Researcher: A loop proline, flanked by phenylalanine and leucine, marks the site on our target, an SCR-like protein from Trifolieae. The binder is a helical miniprotein of 93 residues.

Target: MQKDDLINFCHQNMTLSGQCHESPSSKLHMDQSTFPLVTCFDVFNAKYGASAMTQKCTCQNLPQNKHICSCCINCVYTDGKSRC

Starting binder: PSFVERLRMVVDNILEYLNISKEKAKKIRDDFLKVIDEFDKGKISLDELAKKLGKVASKYSSEAEDFLSSDFVVKNNPDKIFIFLKILLNQLQ

Modeller: Every structure and binding change here is computed, not measured. Initially, the binder's first helix meets target Pro36, its fourth reaches target Met14, Leu16 and Val43, and its fifth lies against target Val38 and Asp42.

Researcher: In the fifth helix, binder Lys86 touches target Val38, while Gln91 touches target Leu16 and hydrogen-bonds to Ser17. Does Lys86 to Met with Gln91 to Gly help or hurt?

Modeller: It hurts predicted binding badly, leaving no reliable placement. Glycine removes a hydrogen-bonding side chain and may loosen the helix, but either mutation could be responsible.

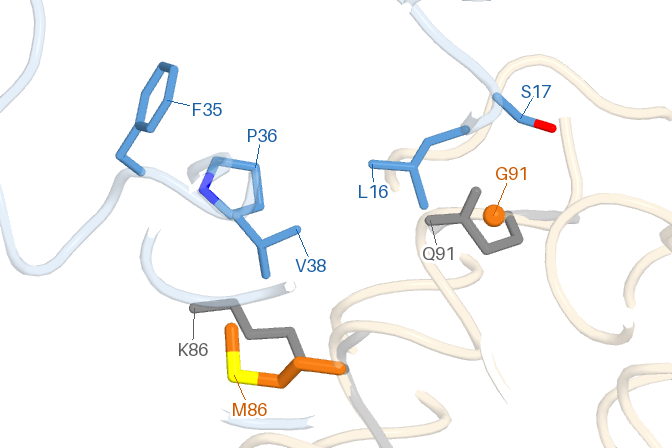
Lys86 to Met and Gln91 to Gly on the earlier pose, with old side chains gray, new ones orange, and target Leu16, Ser17 and Val38 blue. In every panel, a dashed line is a polar contact in that particular model; the text counts only contacts that most of the models share.

Researcher: Binder Glu63, in the fourth helix, forms a salt bridge with target Lys66. Is Glu63 to Lys a predicted improvement?

Modeller: No, a step backward. The binder sits differently and the lysine finds no lasting partner, probably because repulsion replaces attraction.

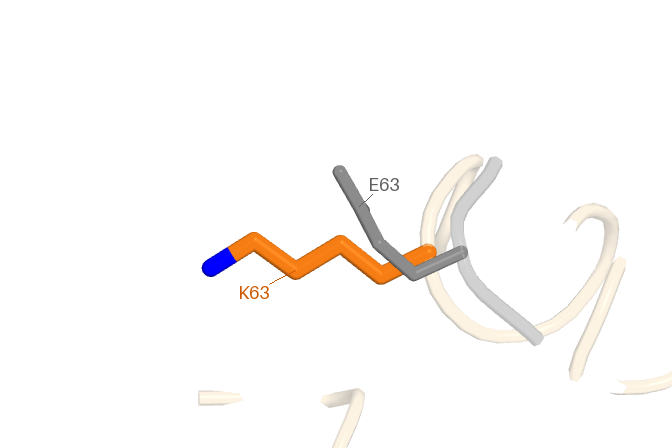
Glu63 to Lys, with the old binder overlaid on the new pose and no target residue near enough to draw.

Researcher: Nearby, binder Phe67 rests against target Met14, Leu16 and Val43. With Phe67 to His, which way would binding move?

Modeller: Downward, the model predicts. Histidine only grazes target Met14 and Lys47. Its smaller, more polar ring seems ill suited to this greasy patch.

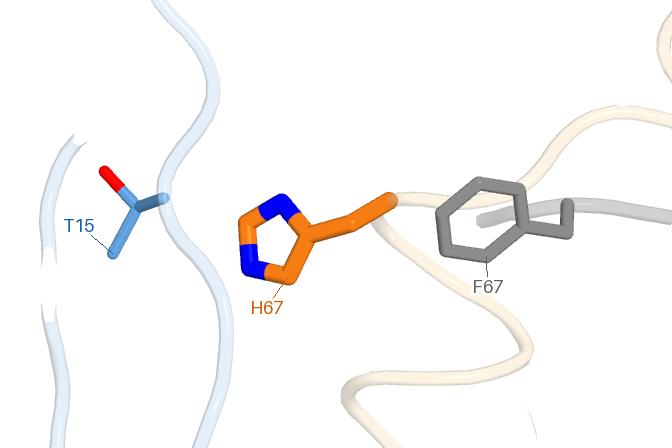
Phe67 to His near target Thr15, with the old binder overlaid on the new pose.

Researcher: Binder Asn90, in the fifth helix, hydrogen-bonds to the backbone of target Pro36. Does Asn90 to Leu help or hurt?

Modeller: It helps predicted binding and is carried forward. Leucine settles against target Val38, and binder Ile87 gains target Asp42, though binder Tyr17 leaves target Leu37. Covering nonpolar surface plausibly outweighs the lost hydrogen bond.

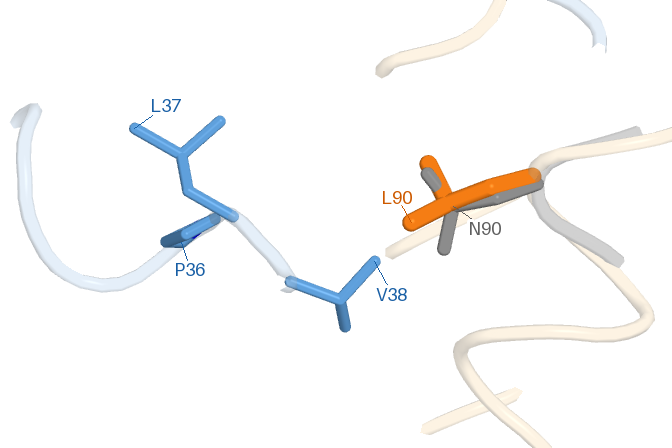
Asn90 to Leu beside target Pro36, Leu37 and Val38.

Researcher: The binder's terminal Gln93 now touches target Ser17. Is Gln93 to Ile predicted to improve on the best design so far?

Modeller: No, a large step backward. Isoleucine keeps that contact, and binder Phe67 gains a backbone hydrogen bond to target Lys47 but loses target Leu16. Binder Ile83 and Ile87 both leave target Asp42, so the cost may arise away from the mutation.

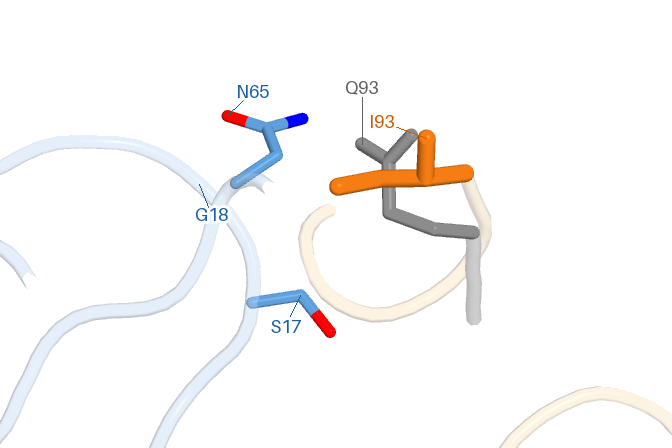
Gln93 to Ile beside target Ser17, Gly18 and Asn65.

Researcher: Binder Val10 and Gly54, in the first and third helices, make no lasting target contact. With Val10 to Ala and Gly54 to Ala, where would binding go?

Modeller: Upward in the prediction, so both are kept. Neither alanine engages the target, but binder Tyr17 gains target Phe35 and binder Phe72 gains target Ala46, while binder Ile83 leaves target Asp42. Alanine favors helices more than glycine does, which might steady the fold, though neither mutation is tested alone.

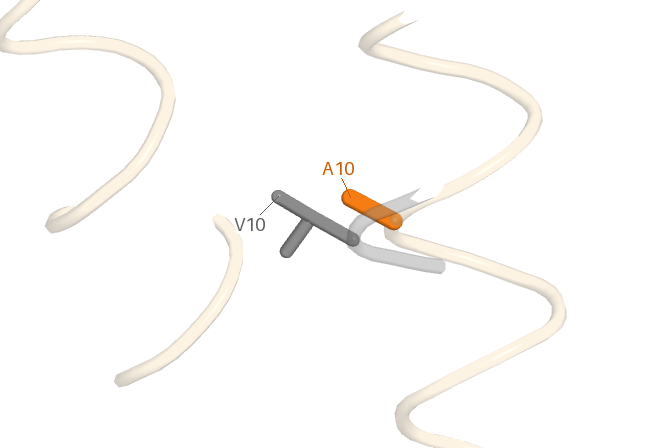
Val10 to Ala, with no target residue near enough to draw.

Researcher: Binder Asn13, in the first helix, also lacks a steady partner. Does Asn13 to Lys help or hurt?

Modeller: Neither, by prediction, so Asn13 stays. Lysine brushes target Thr34, and binder Lys86 loses contact with target Pro36. So glancing a touch probably adds little.

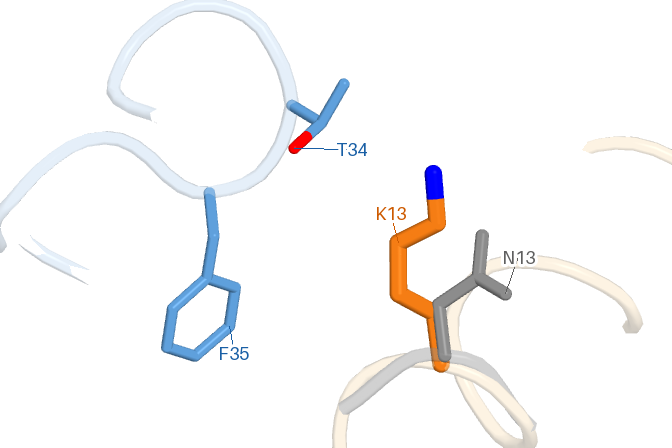
Asn13 to Lys beside target Thr34 and Phe35.

Researcher: In the fifth helix, binder Ile83 grazes target Val38, and Lys86 lies against target Pro36 and Val38. Is Ile83 to Glu with Lys86 to Ile a predicted improvement?

Modeller: No, a step backward. The pose shifts, the glutamate sits near target Asp42, and the new isoleucine keeps only target Pro36. Binder Ser70 also loses its hydrogen bond to target Ala46. Repulsion between the acids and reduced packing could both contribute.

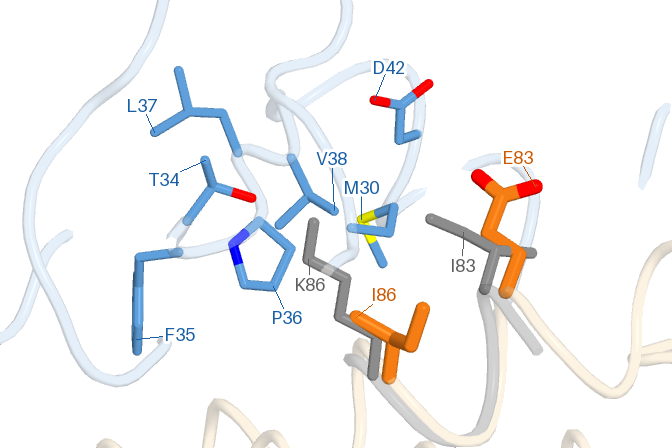
Ile83 to Glu and Lys86 to Ile near target Pro36, Val38 and Asp42.

Researcher: Binder Phe67 now spans target Met14, Leu16, Val43, Ala46 and Lys47. Which way would Phe67 to Met move binding?

Modeller: Sharply downward, the model predicts. Methionine retains only target Ala46 and Lys47, and neighboring binder residues lose contacts, although binder Tyr17 and Leu90 gain target Pro36. A flexible hydrophobic chain apparently cannot replace the broad ring.

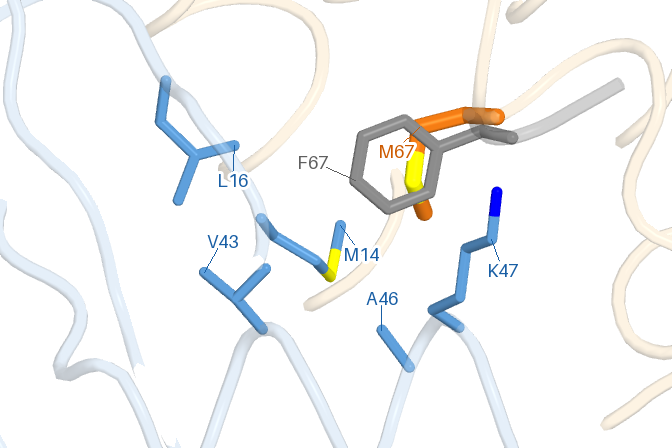
Phe67 to Met among target Met14, Leu16, Val43, Ala46 and Lys47.

Researcher: With that same patch under the ring, does Phe67 to His help or hurt the best design so far?

Modeller: It hurts greatly in the prediction, and no dependable pose emerges. A flat ring alone seems insufficient, perhaps because burying histidine's nitrogens without partners is costly.

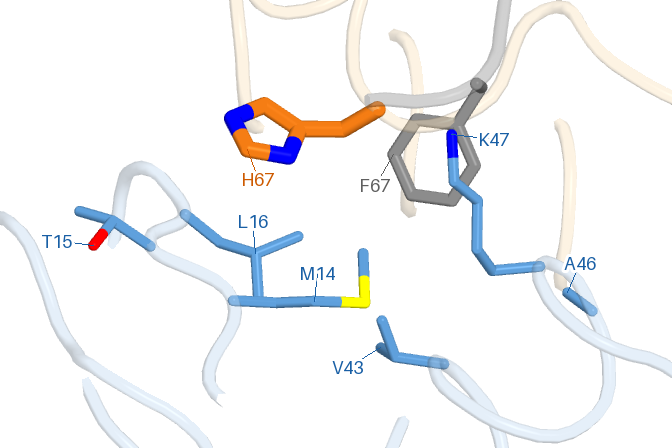
Phe67 to His among target Met14, Leu16, Val43 and Ala46.

Researcher: Is Phe67 to Ala, starting from those same contacts, a predicted improvement?

Modeller: No, a large step backward. Alanine just skims target Ala46 and Lys47. The binder shifts, its first helix gaining target Thr34 and Met30 while its Glu63 loses the salt bridge. A methyl group probably leaves too much of the patch uncovered.

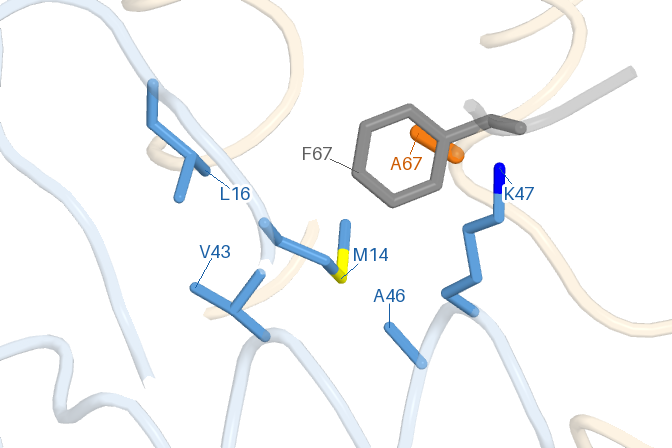
Phe67 to Ala among target Met14, Leu16, Val43, Ala46 and Lys47.

Researcher: Ser70, in a binder loop, hydrogen-bonds to the backbone of target Ala46. With Ser70 to Trp, where would binding go?

Modeller: Steeply downward, as modelled. Tryptophan touches target Met14, Ala46 and Lys47, but the hydrogen bond disappears and binder Phe72 loses target Ala46. The added bulk likely disrupts a close fit.

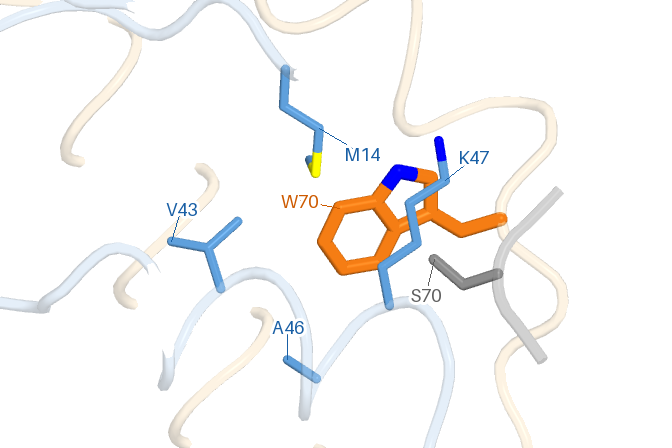
Ser70 to Trp beside target Met14, Val43, Ala46 and Lys47.

Researcher: Binder Ile14, in the first helix, contacts target Phe35, and binder loop residue Ser61 brushes target Ser17. Does Ile14 to Leu with Ser61 to Pro help or hurt?

Modeller: It hurts predicted binding severely, leaving no trustworthy arrangement. Leucine changes the branching and proline restricts the backbone, but their effects cannot be separated.

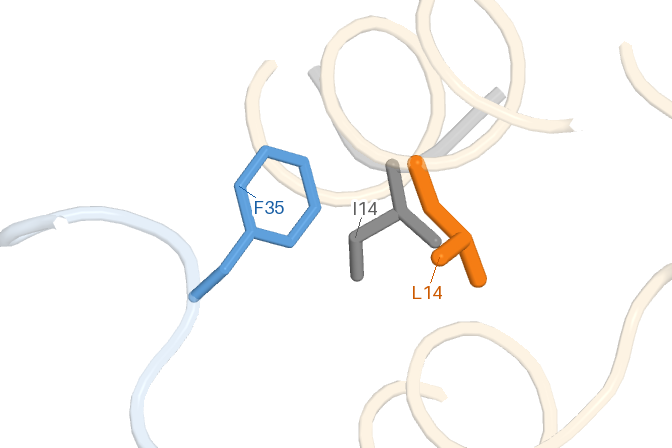
Ile14 to Leu overlaid on the earlier pose, beside target Phe35.

Researcher: Binder Tyr17, in the first helix, also leans on target Phe35. Is Tyr17 to Glu a predicted improvement?

Modeller: Yes, an improvement, and it is carried forward. The pose shifts, and the glutamate's backbone hydrogen-bonds to target Asn65. Binder Arg6 hydrogen-bonds to target Ser33 and joins binder Met9 against target Thr34, while binder Glu63 loses target Leu16 and Lys66. The benefit may come from reseating the helix more than from the charge itself.

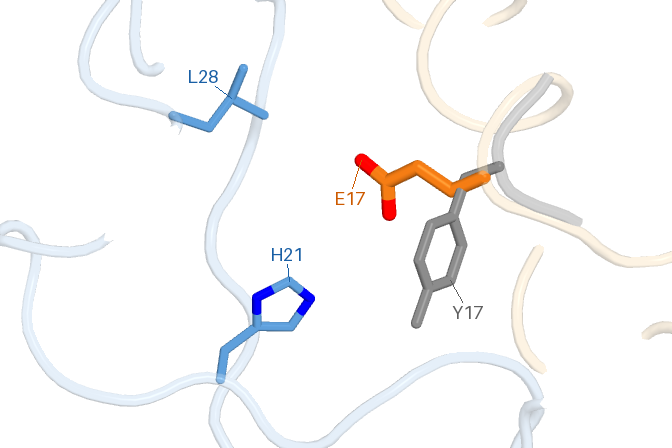
Tyr17 to Glu near target His21 and Leu28, with the old binder overlaid on the new pose.

Researcher: Binder Ile83 now rests against target Asp42. Which way would Ile83 to Arg move binding?

Modeller: Predicted binding stays about flat, so isoleucine remains. Arginine touches target Val38 and forms a salt bridge with Asp42, while binder Phe72 loses target Asn45. The cost of stripping water from the charges may offset their attraction.

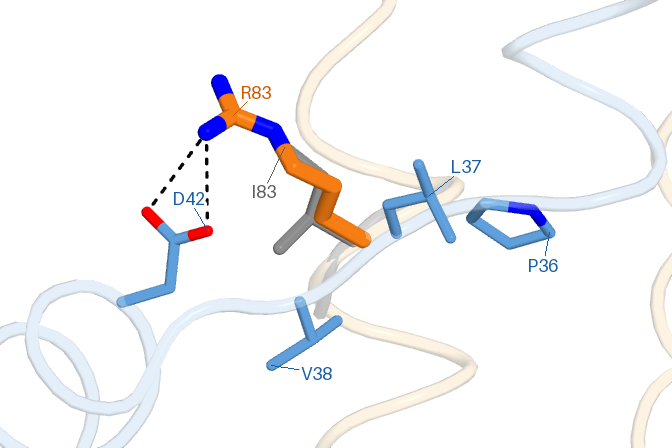
Ile83 to Arg beside target Pro36, Val38 and Asp42.

Researcher: Binder Phe82, in the fifth helix, contacts target Ser33, and Gln93 grazes target Ser17 and Lys66. Does Phe82 to Asp with Gln93 to Phe help or hurt?

Modeller: It hurts badly in the model, which cannot place the binder reliably. Aspartate may spoil the helix's packing, or the terminus may disfavor hydrophobic residues, as the isoleucine trial suggests.

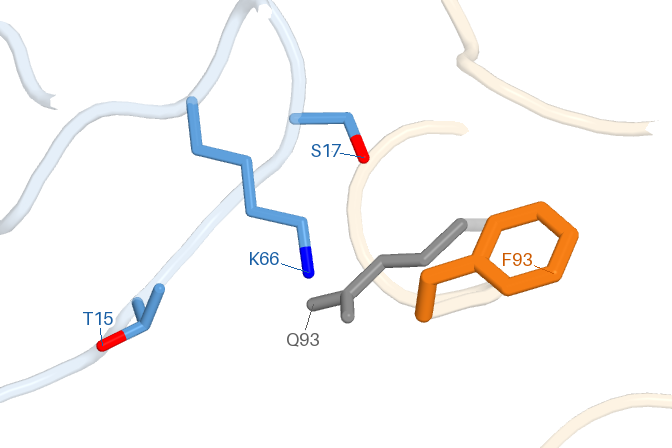
Gln93 to Phe beside target Thr15, Ser17 and Lys66.

Researcher: Binder Ile14 now sits against target Pro36. Is Ile14 to Glu a predicted improvement?

Modeller: No, a large step backward. Glutamate holds no lasting contact, and binder Arg6, Ala10 and Asn13 lose target Thr34, although binder Phe82 and Ile83 reach target Pro36. A charge probably makes a poor partner for proline's nonpolar ring.

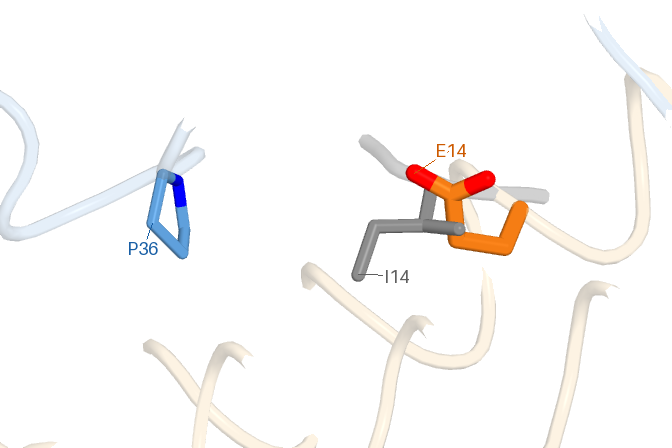
Ile14 to Glu beside target Pro36.

Researcher: Binder Lys86 lies along target Pro36 and Val38 and hydrogen-bonds to that proline's backbone. With Lys86 to Val, where would binding go?

Modeller: Far downward, by prediction. Valine touches both residues but loses the hydrogen bond, and the shifted binder gives up contacts with target Ser33 and Thr34. Lysine seems to supply both reach and a polar tip.

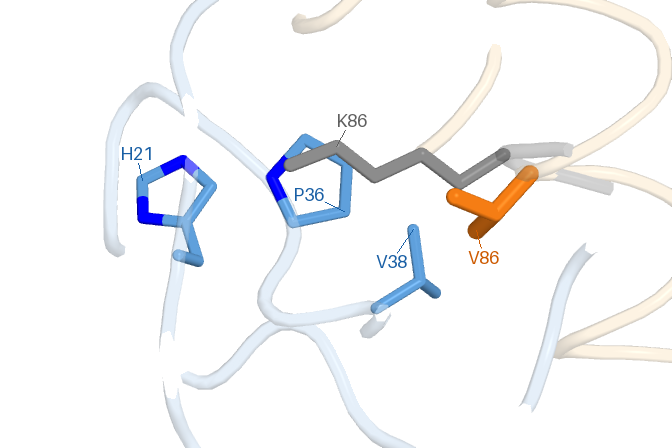
Lys86 to Val beside target His21, Pro36 and Val38.

Researcher: In the best design so far, binder Phe67 touches target Ala46 and Lys47. Does Phe67 to His help or hurt here?

Modeller: It hurts predicted binding greatly, with no credible pose. Even in this setting, the larger nonpolar ring appears necessary.

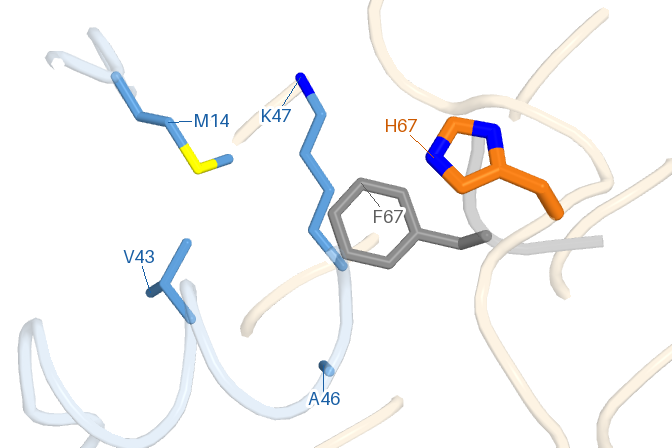
Phe67 to His overlaid on the earlier pose, near target Met14, Val43, Ala46 and Lys47.

Researcher: Which design comes out best overall?

Modeller: The one combining Val10 to Ala, Tyr17 to Glu, Gly54 to Ala and Asn90 to Leu. Its predicted binding is far better than the starting design's, and its interface is modelled with confidence.

Final binder: PSFVERLRMAVDNILEELNISKEKAKKIRDDFLKVIDEFDKGKISLDELAKKLAKVASKYSSEAEDFLSSDFVVKNNPDKIFIFLKILLLQLQ

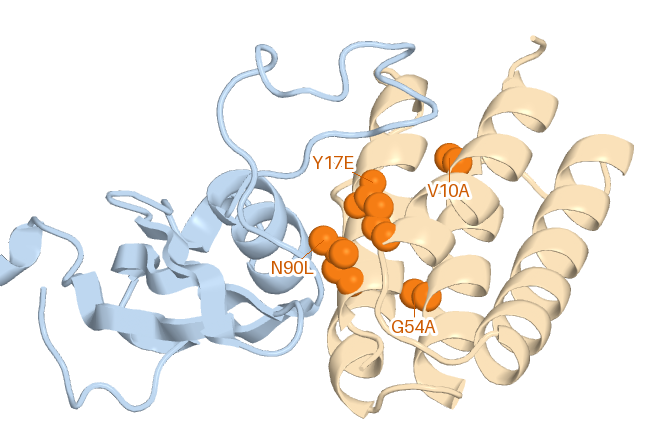
The whole final complex, with the target pale blue, the binder pale orange and side chains that differ from the start as orange spheres.

Researcher: What does this target want from a binder?

Modeller: The predictions favor covering the target loop from Ser33 to Val38 with both packing and hydrogen bonds. That means nonpolar Ile14 on the binder against target Pro36, a long donor like binder Lys86 reaching that proline's backbone, and binder Arg6 and Asn13 bonding to target Ser33 and Thr34.

Along the target helix, they favor phenylalanine at binder position 67, a small hydrogen-bonding serine at 70, and hydrophobic support from binder Phe72, Phe84 and Ile87. Leucine is preferred to asparagine at binder position 90, where it ends up against target Leu16 and Ser17, and glutamate to tyrosine at 17.

They disfavor histidine, methionine or alanine at binder position 67, bulk at 70, an acid at 14, valine at 86 and isoleucine at 93. An added salt bridge to target Asp42 brings no clear predicted gain, so judge each new contact alongside what the rest of the interface loses.